Designing a minibinder against a bacterial immunity protein

The target was an immunity protein, or possibly one domain of it, from a contact-dependent growth inhibition system of Pseudomonadota. The site spanned several strands and their neighbouring loops and helices.

Target sequence: MFDDNGKGYSACAKINGDFLCIYTTSGLGLVALDTSSPTYFLEPDAEDSKVGEAVISALSKSRTLSADEYGDFFNREVSKNRYLTWVAGIMHKYGYKNKQNLFRKMKSSSIQYVHGRITFSPSHHEKLESWSGDGLTDADDVILPASSSPAEIGAGLRLAFERCK

Starting 65-residue minibinder: MSEEKKKYYLVATKRLEKGGVELSYRAMFIPVDDEEEAKRLAEFIEEYVKESFDDDDVKVEVRRV

Backbone model:
């Protein structure tokens, strides 16, 4: 892992029957899809080491936003358009005709690297395009030391997906 | 600007993800050196969630370490 300087880095991973994607999130308190960084697309059954490499890469690009940056990044129209553009790109890449086919069985795990630990947090698929912590607690998190290999990191993400509801 | 050793954490009561935006239900452990900035961020997050997620039950607290 790259150096932990106490800032905290975040990413998110989503999986359905067609792909596993891993993308950078940025912010402070709230974090959001950061399209200034690439989204990594992998086969759903990609090797754990490939998954772990993508996780490390996505985390490394995470930004802690200043108060001045925060308002622009989380402006509601900007954030909405960023997300809609990202979804449209995925739907084009994989040939989805509607969002139901993209999201219906999608699992999501948040990823955080801070204080020498990588934490994968499983989620509950609340509505078509939303996830929550309902039915999950801290005990469901997968926590790895920052010294974990890419293969161990990828396996940790897989375990978090298994814990999603 | 104060160079206090104390840090502030934002703690949310609920984890939500929608529209590419995520709020963790566990404490966000990003150190914020300025208490006023931490309070401003907490208020912004609560308002964002109320309007963007249509969820009035979320509370974001500033905790001192």
């Amino acid at each position: 892992m790259f150096d932990d300087n106490g800032k905290g880095y975040s990413a998110c991973a989503k999986i359905n029957g067609d792909f596993l994607c891993i993308y950078t999130t940025s912010g402070l308190g709230l974090v959001a899809l950061d399209t200034s960084s690439p989204t990594y697309f992998l086969e759903p059954d990609a090797e754990d080491s490939k998954v772990g490499e993508a996780v490390i890469s996505a985390l490394s690009k995470s930004r802690t936003l200043s108060a001045d940056e925060y308002g622009d990044f989380f402006n509601r129209e900007v954030s909405k358009n960023r997300y809609l553009t990202w979804v449209a790109g995925i739907m084009h890449k994989y040939g989805y005709k509607n969002k139901q086919n993209l999201f219906r069985k999608m699992k999501s795990s948040s990823i955080q690297y801070v204080h020498g630990r990588i934490t994968f947090s499983p989620s509950h698929h609340e509505k078509l395009e939303s996830w929550s912590g309902d039915g999950l607690t801290d005990a469901d998190d997968v926590i790895l030391p920052a010294s974990s290999s890419p293969a161990e990191i990828g396996a940790g993400l897989r375990l978090a997906f298994e814990r999603c509801k | 600007m104060s160079e206090e050793k104390k840090k502030y954490y934002l703690v949310a009561t609920k984890r939500l993800e929608k529209g590419g935006v995520e709020l963790s239900y566990r404490a966000m452990f990003i150190p914020v050196d300025d208490e006023e900035e931490a309070k401003r961020l907490a208020e912004f997050i609560e308002e964002y969630v109320k309007e963007s997620f249509d969820d009035d039950d979320v509370k974001v607290e500033v905790r001192r370490v």

All structures and binding outcomes here were computed, and none was checked by experiment. A script made each candidate by placing replacements in the running best, initially the starting design.

1. G19L replaced a binder loop glycine that grazed target S79, Y83 and E129. Given G19L, the candidate was expected to surpass the starting design in binding, and it became the running best. Leucine rested against target Y83, probably covering aromatic surface that glycine had left exposed.

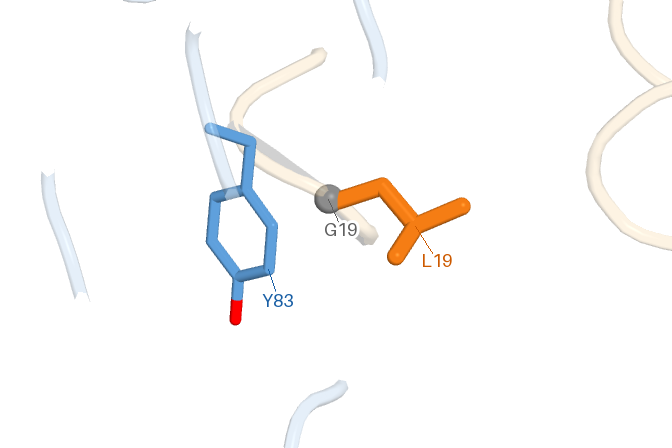
G19L is shown with the old residue in gray, the new one in orange and target Y83 in blue. The close-ups each come from a single predicted structure, whose polar contacts are dashed; the description keeps to bonds found in a majority of the models.

2. E17Y/G20V replaced binder E17, which formed a salt bridge with target K14 and hydrogen bonds with target Y23 and S108, and binder G20, whose backbone paired with target L33. Relative to the running best, the pair made a far poorer predicted binder. Tyrosine bonded to target S110 instead, valine met target L33 and Y83, and the binder shifted. Either the lost polar network or the added bulk could have been responsible.

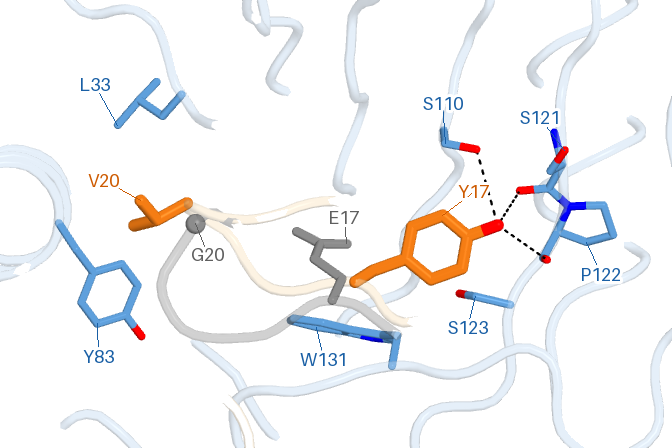
E17Y/G20V is shown with target L33, Y83, S110 and W131.

3. L19F put a ring in place of the leucine touching target Y83. The binder with L19F was a comparable predicted hit to the running best, so leucine stayed. Phenylalanine reached target E129 as well as Y83, apparently with little benefit.

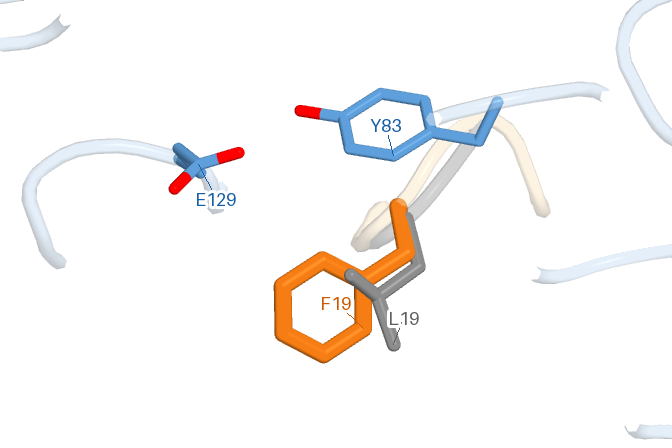
L19F appears beside target Y83 and E129.

4. L23W/L41V changed a strand leucine lying against target L30 and a helix leucine contacting target L28 and Y70. In modelled binding, this set greatly underperformed the running best. Tryptophan still met target L30, while valine kept only Y70. Crowding by the ring or looser helix packing was plausible, but the two were not separated.

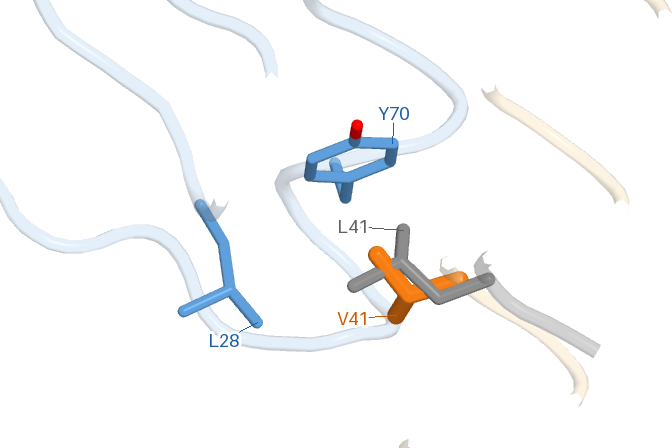
L41V is drawn with target L28 and Y70.

5. M28L altered a loop methionine resting on target G29. Set against the running best, the variant was computed to be an equivalent binder and was not kept. Leucine preserved the contact, suggesting that either nonpolar side chain could cover this glycine.

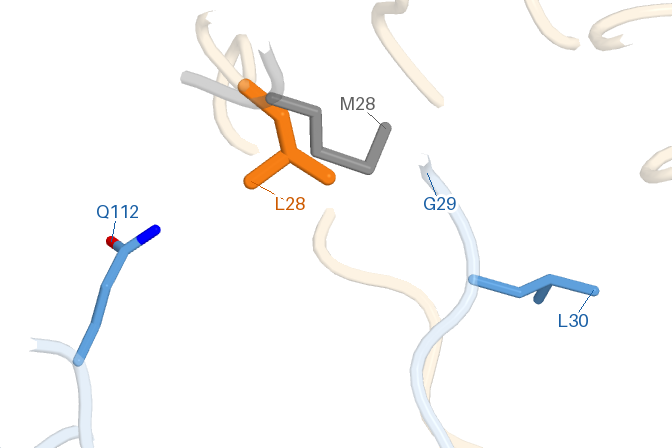
M28L is shown near target G29, L30 and Q112.

6. Y25K/L41I replaced a loop tyrosine, which by then only brushed target D138, and the helix leucine against target L28 and Y70. Given both replacements, the candidate was expected to bind better than the running best, and it took over. Lysine made no stable contact and isoleucine retained only target L28, so the contacts did not explain the gain.

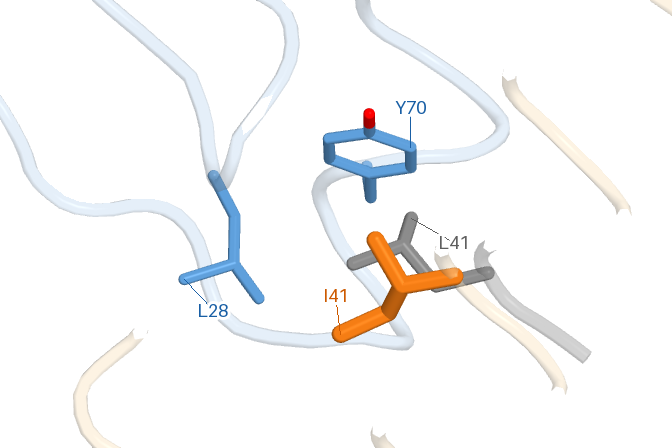
L41I appears with target L28 and Y70.

7. L19V/S52Y shortened the leucine on target Y83 and enlarged a helix serine that scarcely reached target R76. Relative to the running best, these replacements weakened predicted binding. Valine still touched target Y83, and tyrosine leaned on R76. Valine may have covered the ring less well, or tyrosine may have fitted awkwardly.

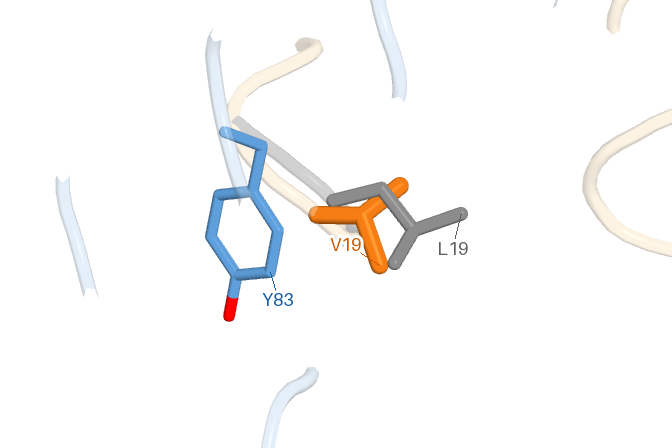
L19V is drawn beside target Y83.

8. E22D shortened a strand glutamate that lay against target V31 and paired with its backbone. The binder with E22D was modelled as a hit comparable to the running best and was not adopted. Aspartate lost the packing but kept the backbone hydrogen bond, suggesting that the lost packing mattered little.

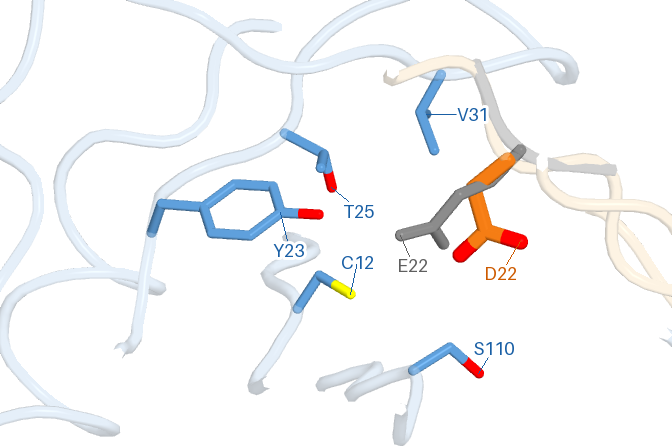
E22D is shown among target C12, Y23, V31 and S110.

9. R15P/F29Y changed a strand arginine, which touched target S121 and G133 and bonded to the backbone of target P122, and a loop phenylalanine against target H115. This set was predicted to underperform the running best by a wide margin. Tyrosine kept target H115, whereas proline kept only G133. Proline lacks a backbone NH and may have disturbed the strand, although its effect was not isolated.

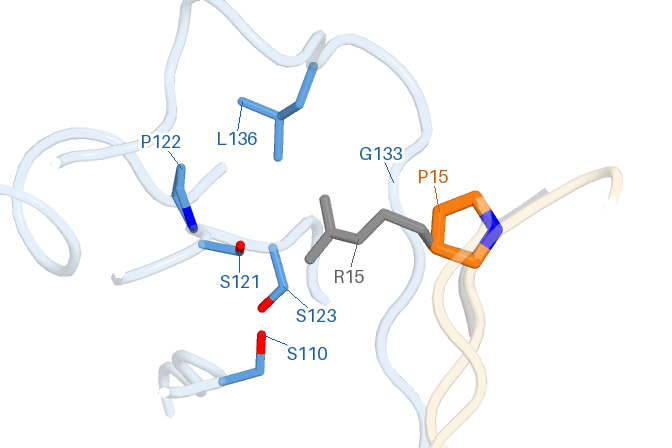
R15P appears near target S121, P122 and G133.

10. V21L/I30V altered a strand valine seated on target L30 and A32 and a loop isoleucine on target L28. Set against the running best, the variant was a weaker predicted binder. The new leucine traded both partners for target F74, while the new valine kept target L28. Leucine perhaps fitted its niche poorly, though the smaller loop residue could also have contributed.

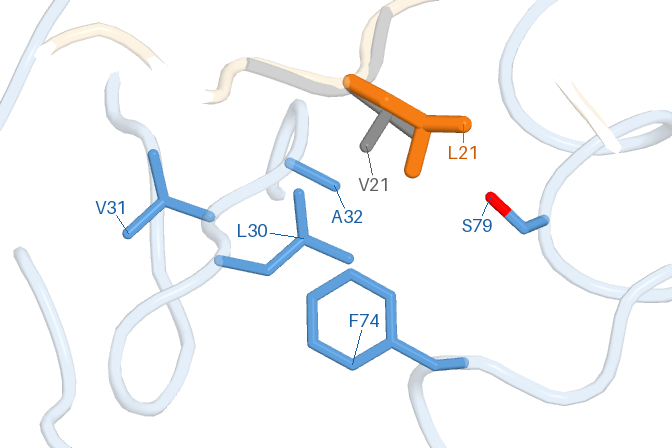
V21L is drawn with target L30, A32 and F74.

11. V21L/L23R changed that same valine and the nearby strand leucine, both touching target L30. Given this pair, the candidate was expected to fall far short of the running best in binding. No reliable bound arrangement emerged, so its contacts were unknown. Since candidate 10 had docked with V21L, arginine's charge on a nonpolar patch was the likelier culprit.

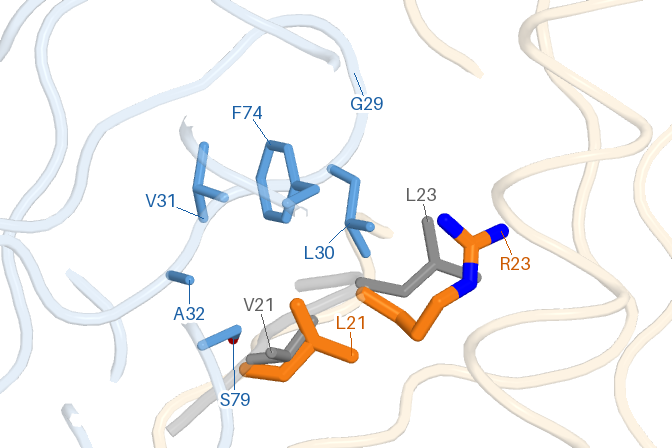
V21L/L23R is shown with target G29, L30, A32 and F74.

12. L19G removed the side chain resting on target Y83. Relative to the running best, this reversion made a poorer binder in the predictions. Glycine only skimmed target Y83 and E129, supporting the idea that covering the ring helped.

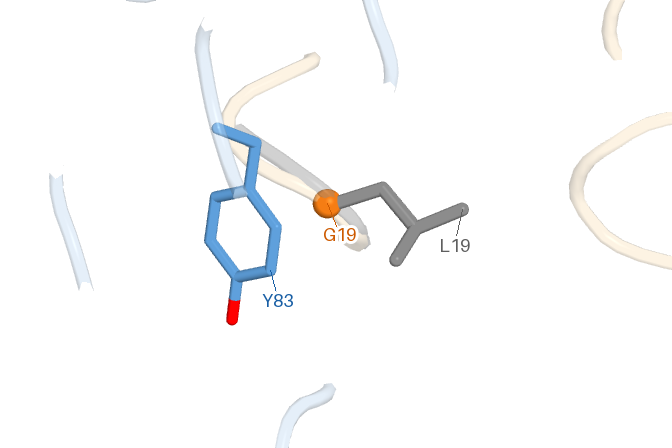
L19G appears beside target Y83.

13. R15E/M28L reversed the charge of the arginine beside target S121, P122 and G133 and replaced the methionine on target G29. The resulting binder was a weaker predicted hit than the running best. Glutamate made a backbone bond with target G133 but lost P122 and sat near the acidic D138, while leucine had no lasting contact. M28L alone had been neutral earlier, which pointed toward charge repulsion and the lost arginine contacts.

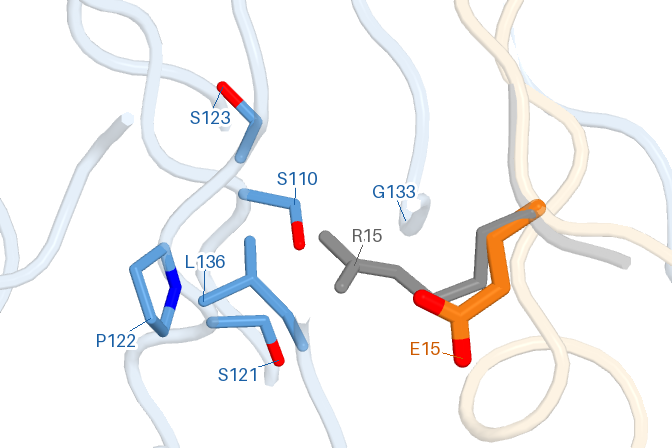
R15E is drawn near target S121, P122 and G133.

14. E17R reversed the charge of the strand glutamate held by target K14, Y23 and S108. In computed binding, it underperformed the running best severely. Arginine kept the contacts with target W131 and bonded to S110 and S123, but lost all three of those polar partners. New hydrogen bonds apparently could not replace an acid matched to the target's lysine.

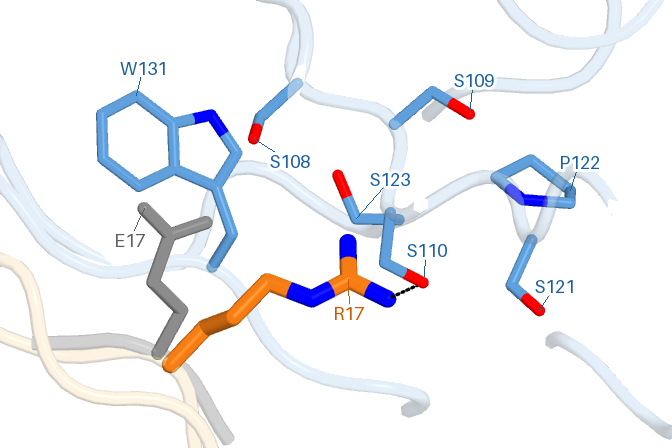
E17R is shown among target S108, S110, S123 and W131.

15. L10F/L19Y replaced a strand leucine just reaching target G29 and the loop leucine on target Y83. Set against the running best, the variant was predicted to bind about equally and was not retained. Phenylalanine settled on target G29 and tyrosine on Y83 and E129, but binder M28, F29 and P31 lost contacts, so gains and losses may have cancelled.

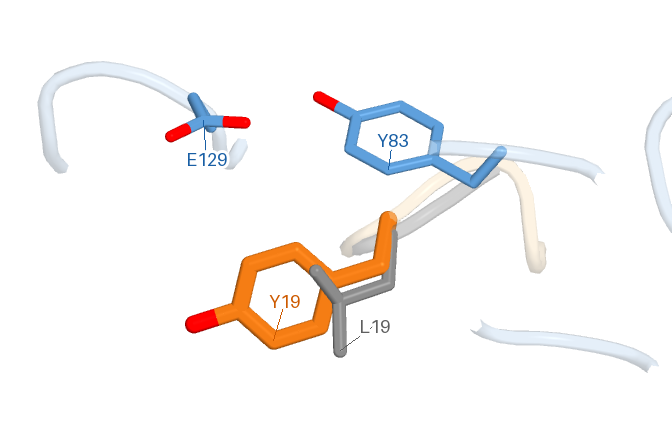
L19Y appears with target Y83 and E129.

16. F44M/E47K changed two helix residues, a phenylalanine against target Y70 and F74 and a glutamate with no persistent target partner. Given these replacements, the candidate was expected to surpass the running best in binding, and both were carried forward. Methionine kept only target Y70, lysine found no partner, and binder S52 met target R76. These contacts did not clearly account for the gain.

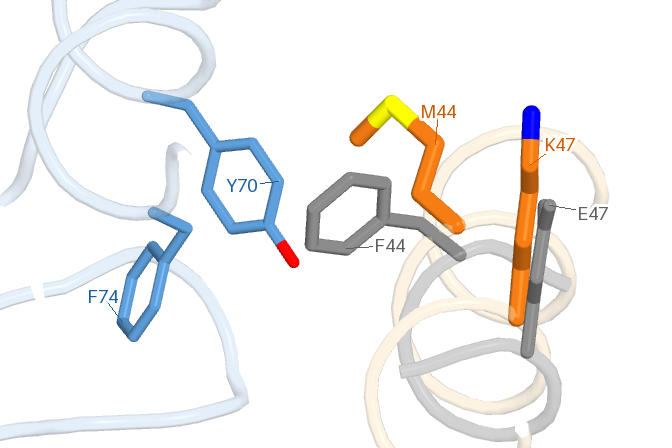
F44M/E47K is drawn with target Y70 and F74.

17. R15K/I45L replaced the arginine contacting target P122 and G133 and a helix isoleucine on target G29 and L30. Relative to the running best, the pair made a much poorer modelled binder. Both new residues kept those partners, and leucine added target Y70. Elsewhere, binder E37 and R40 gained contacts while P31 and S52 lost theirs, hinting at an unfavorable rearrangement that either replacement could have caused.

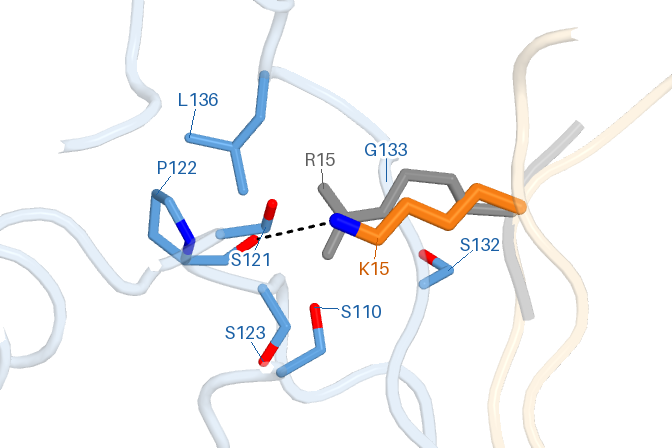
R15K is shown near target S121, P122 and G133.

18. R26A trimmed a loop arginine that formed a salt bridge with target D141. The binder with R26A was predicted to be a weaker hit than the running best. Alanine no longer engaged the target, so the lost charge pair was the likely cause.

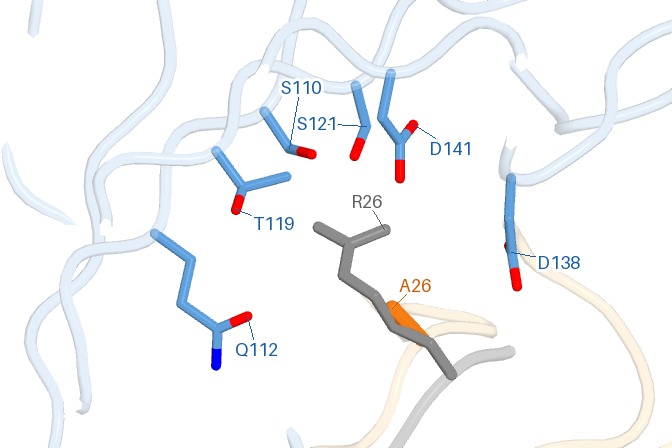
R26A appears near target S121, D138 and D141.

19. A27P/M44F changed a loop alanine grazing target Q112 and the helix methionine on target Y70. In predicted binding, this set outperformed the running best and replaced it. Proline still only grazed target Q112, phenylalanine regained target F74, and binder R26 gained contacts with target D138. Proline may have steadied the loop, or the restored aromatic packing may have helped.

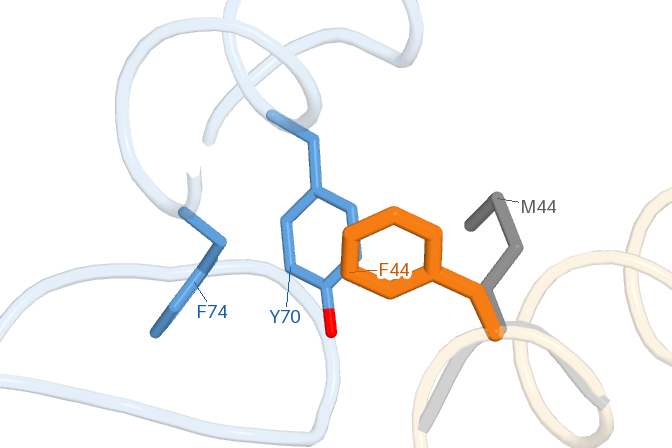
M44F is drawn beside target Y70 and F74.

Candidate 19 was the overall best. It carried G19L/Y25K/A27P/L41I/E47K and was predicted to bind far better than the start, with a confidently modelled interface.

Final sequence: MSEEKKKYYLVATKRLEKLGVELSKRPMFIPVDDEEEAKRIAEFIEKYVKESFDDDDVKVEVRRV

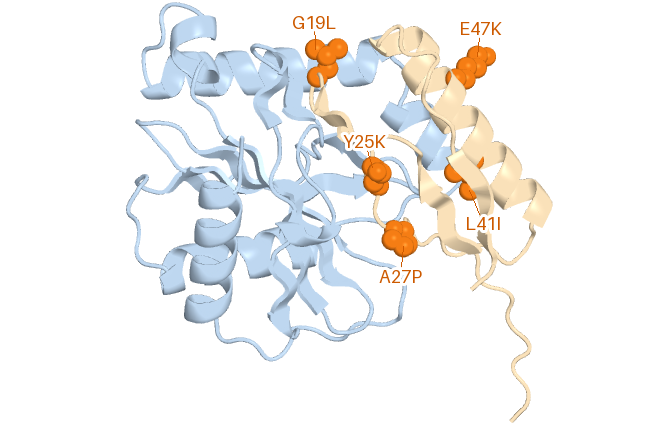
The final complex is shown with the target in pale blue, the binder in pale orange and the side chains that differ from the start as orange spheres.

What did this target want from a binder? On the polar side, the predictions favored glutamate at binder position 17, facing target K14, Y23 and S108, and arginine at 26, facing target D138 and D141. Arginine at binder position 15 also appeared preferred, although it was only ever replaced alongside another residue. Binder G20 and E22 supplied backbone pairing, and aspartate served about as well at 22.

On the nonpolar side, the predictions favored a substantial side chain at binder position 19 over target Y83, with leucine sufficient and aromatics offering no clear advantage. The best design kept binder V21, L23 and I45 around target L30, isoleucines at 30 and 41 on target L28, and F44 and the unvaried Y48 against target F74. Methionine and phenylalanine at binder position 44 each appeared in an improved pair, so that preference stayed unresolved, as did the separate value of Y25K, A27P, L41I and E47K.

The predictions argued against reversing the charge at binder position 17 or stripping the side chains at 19 and 26. Less directly, through paired replacements, they also disfavored proline or an acid at binder position 15, and extra bulk or charge against target L30.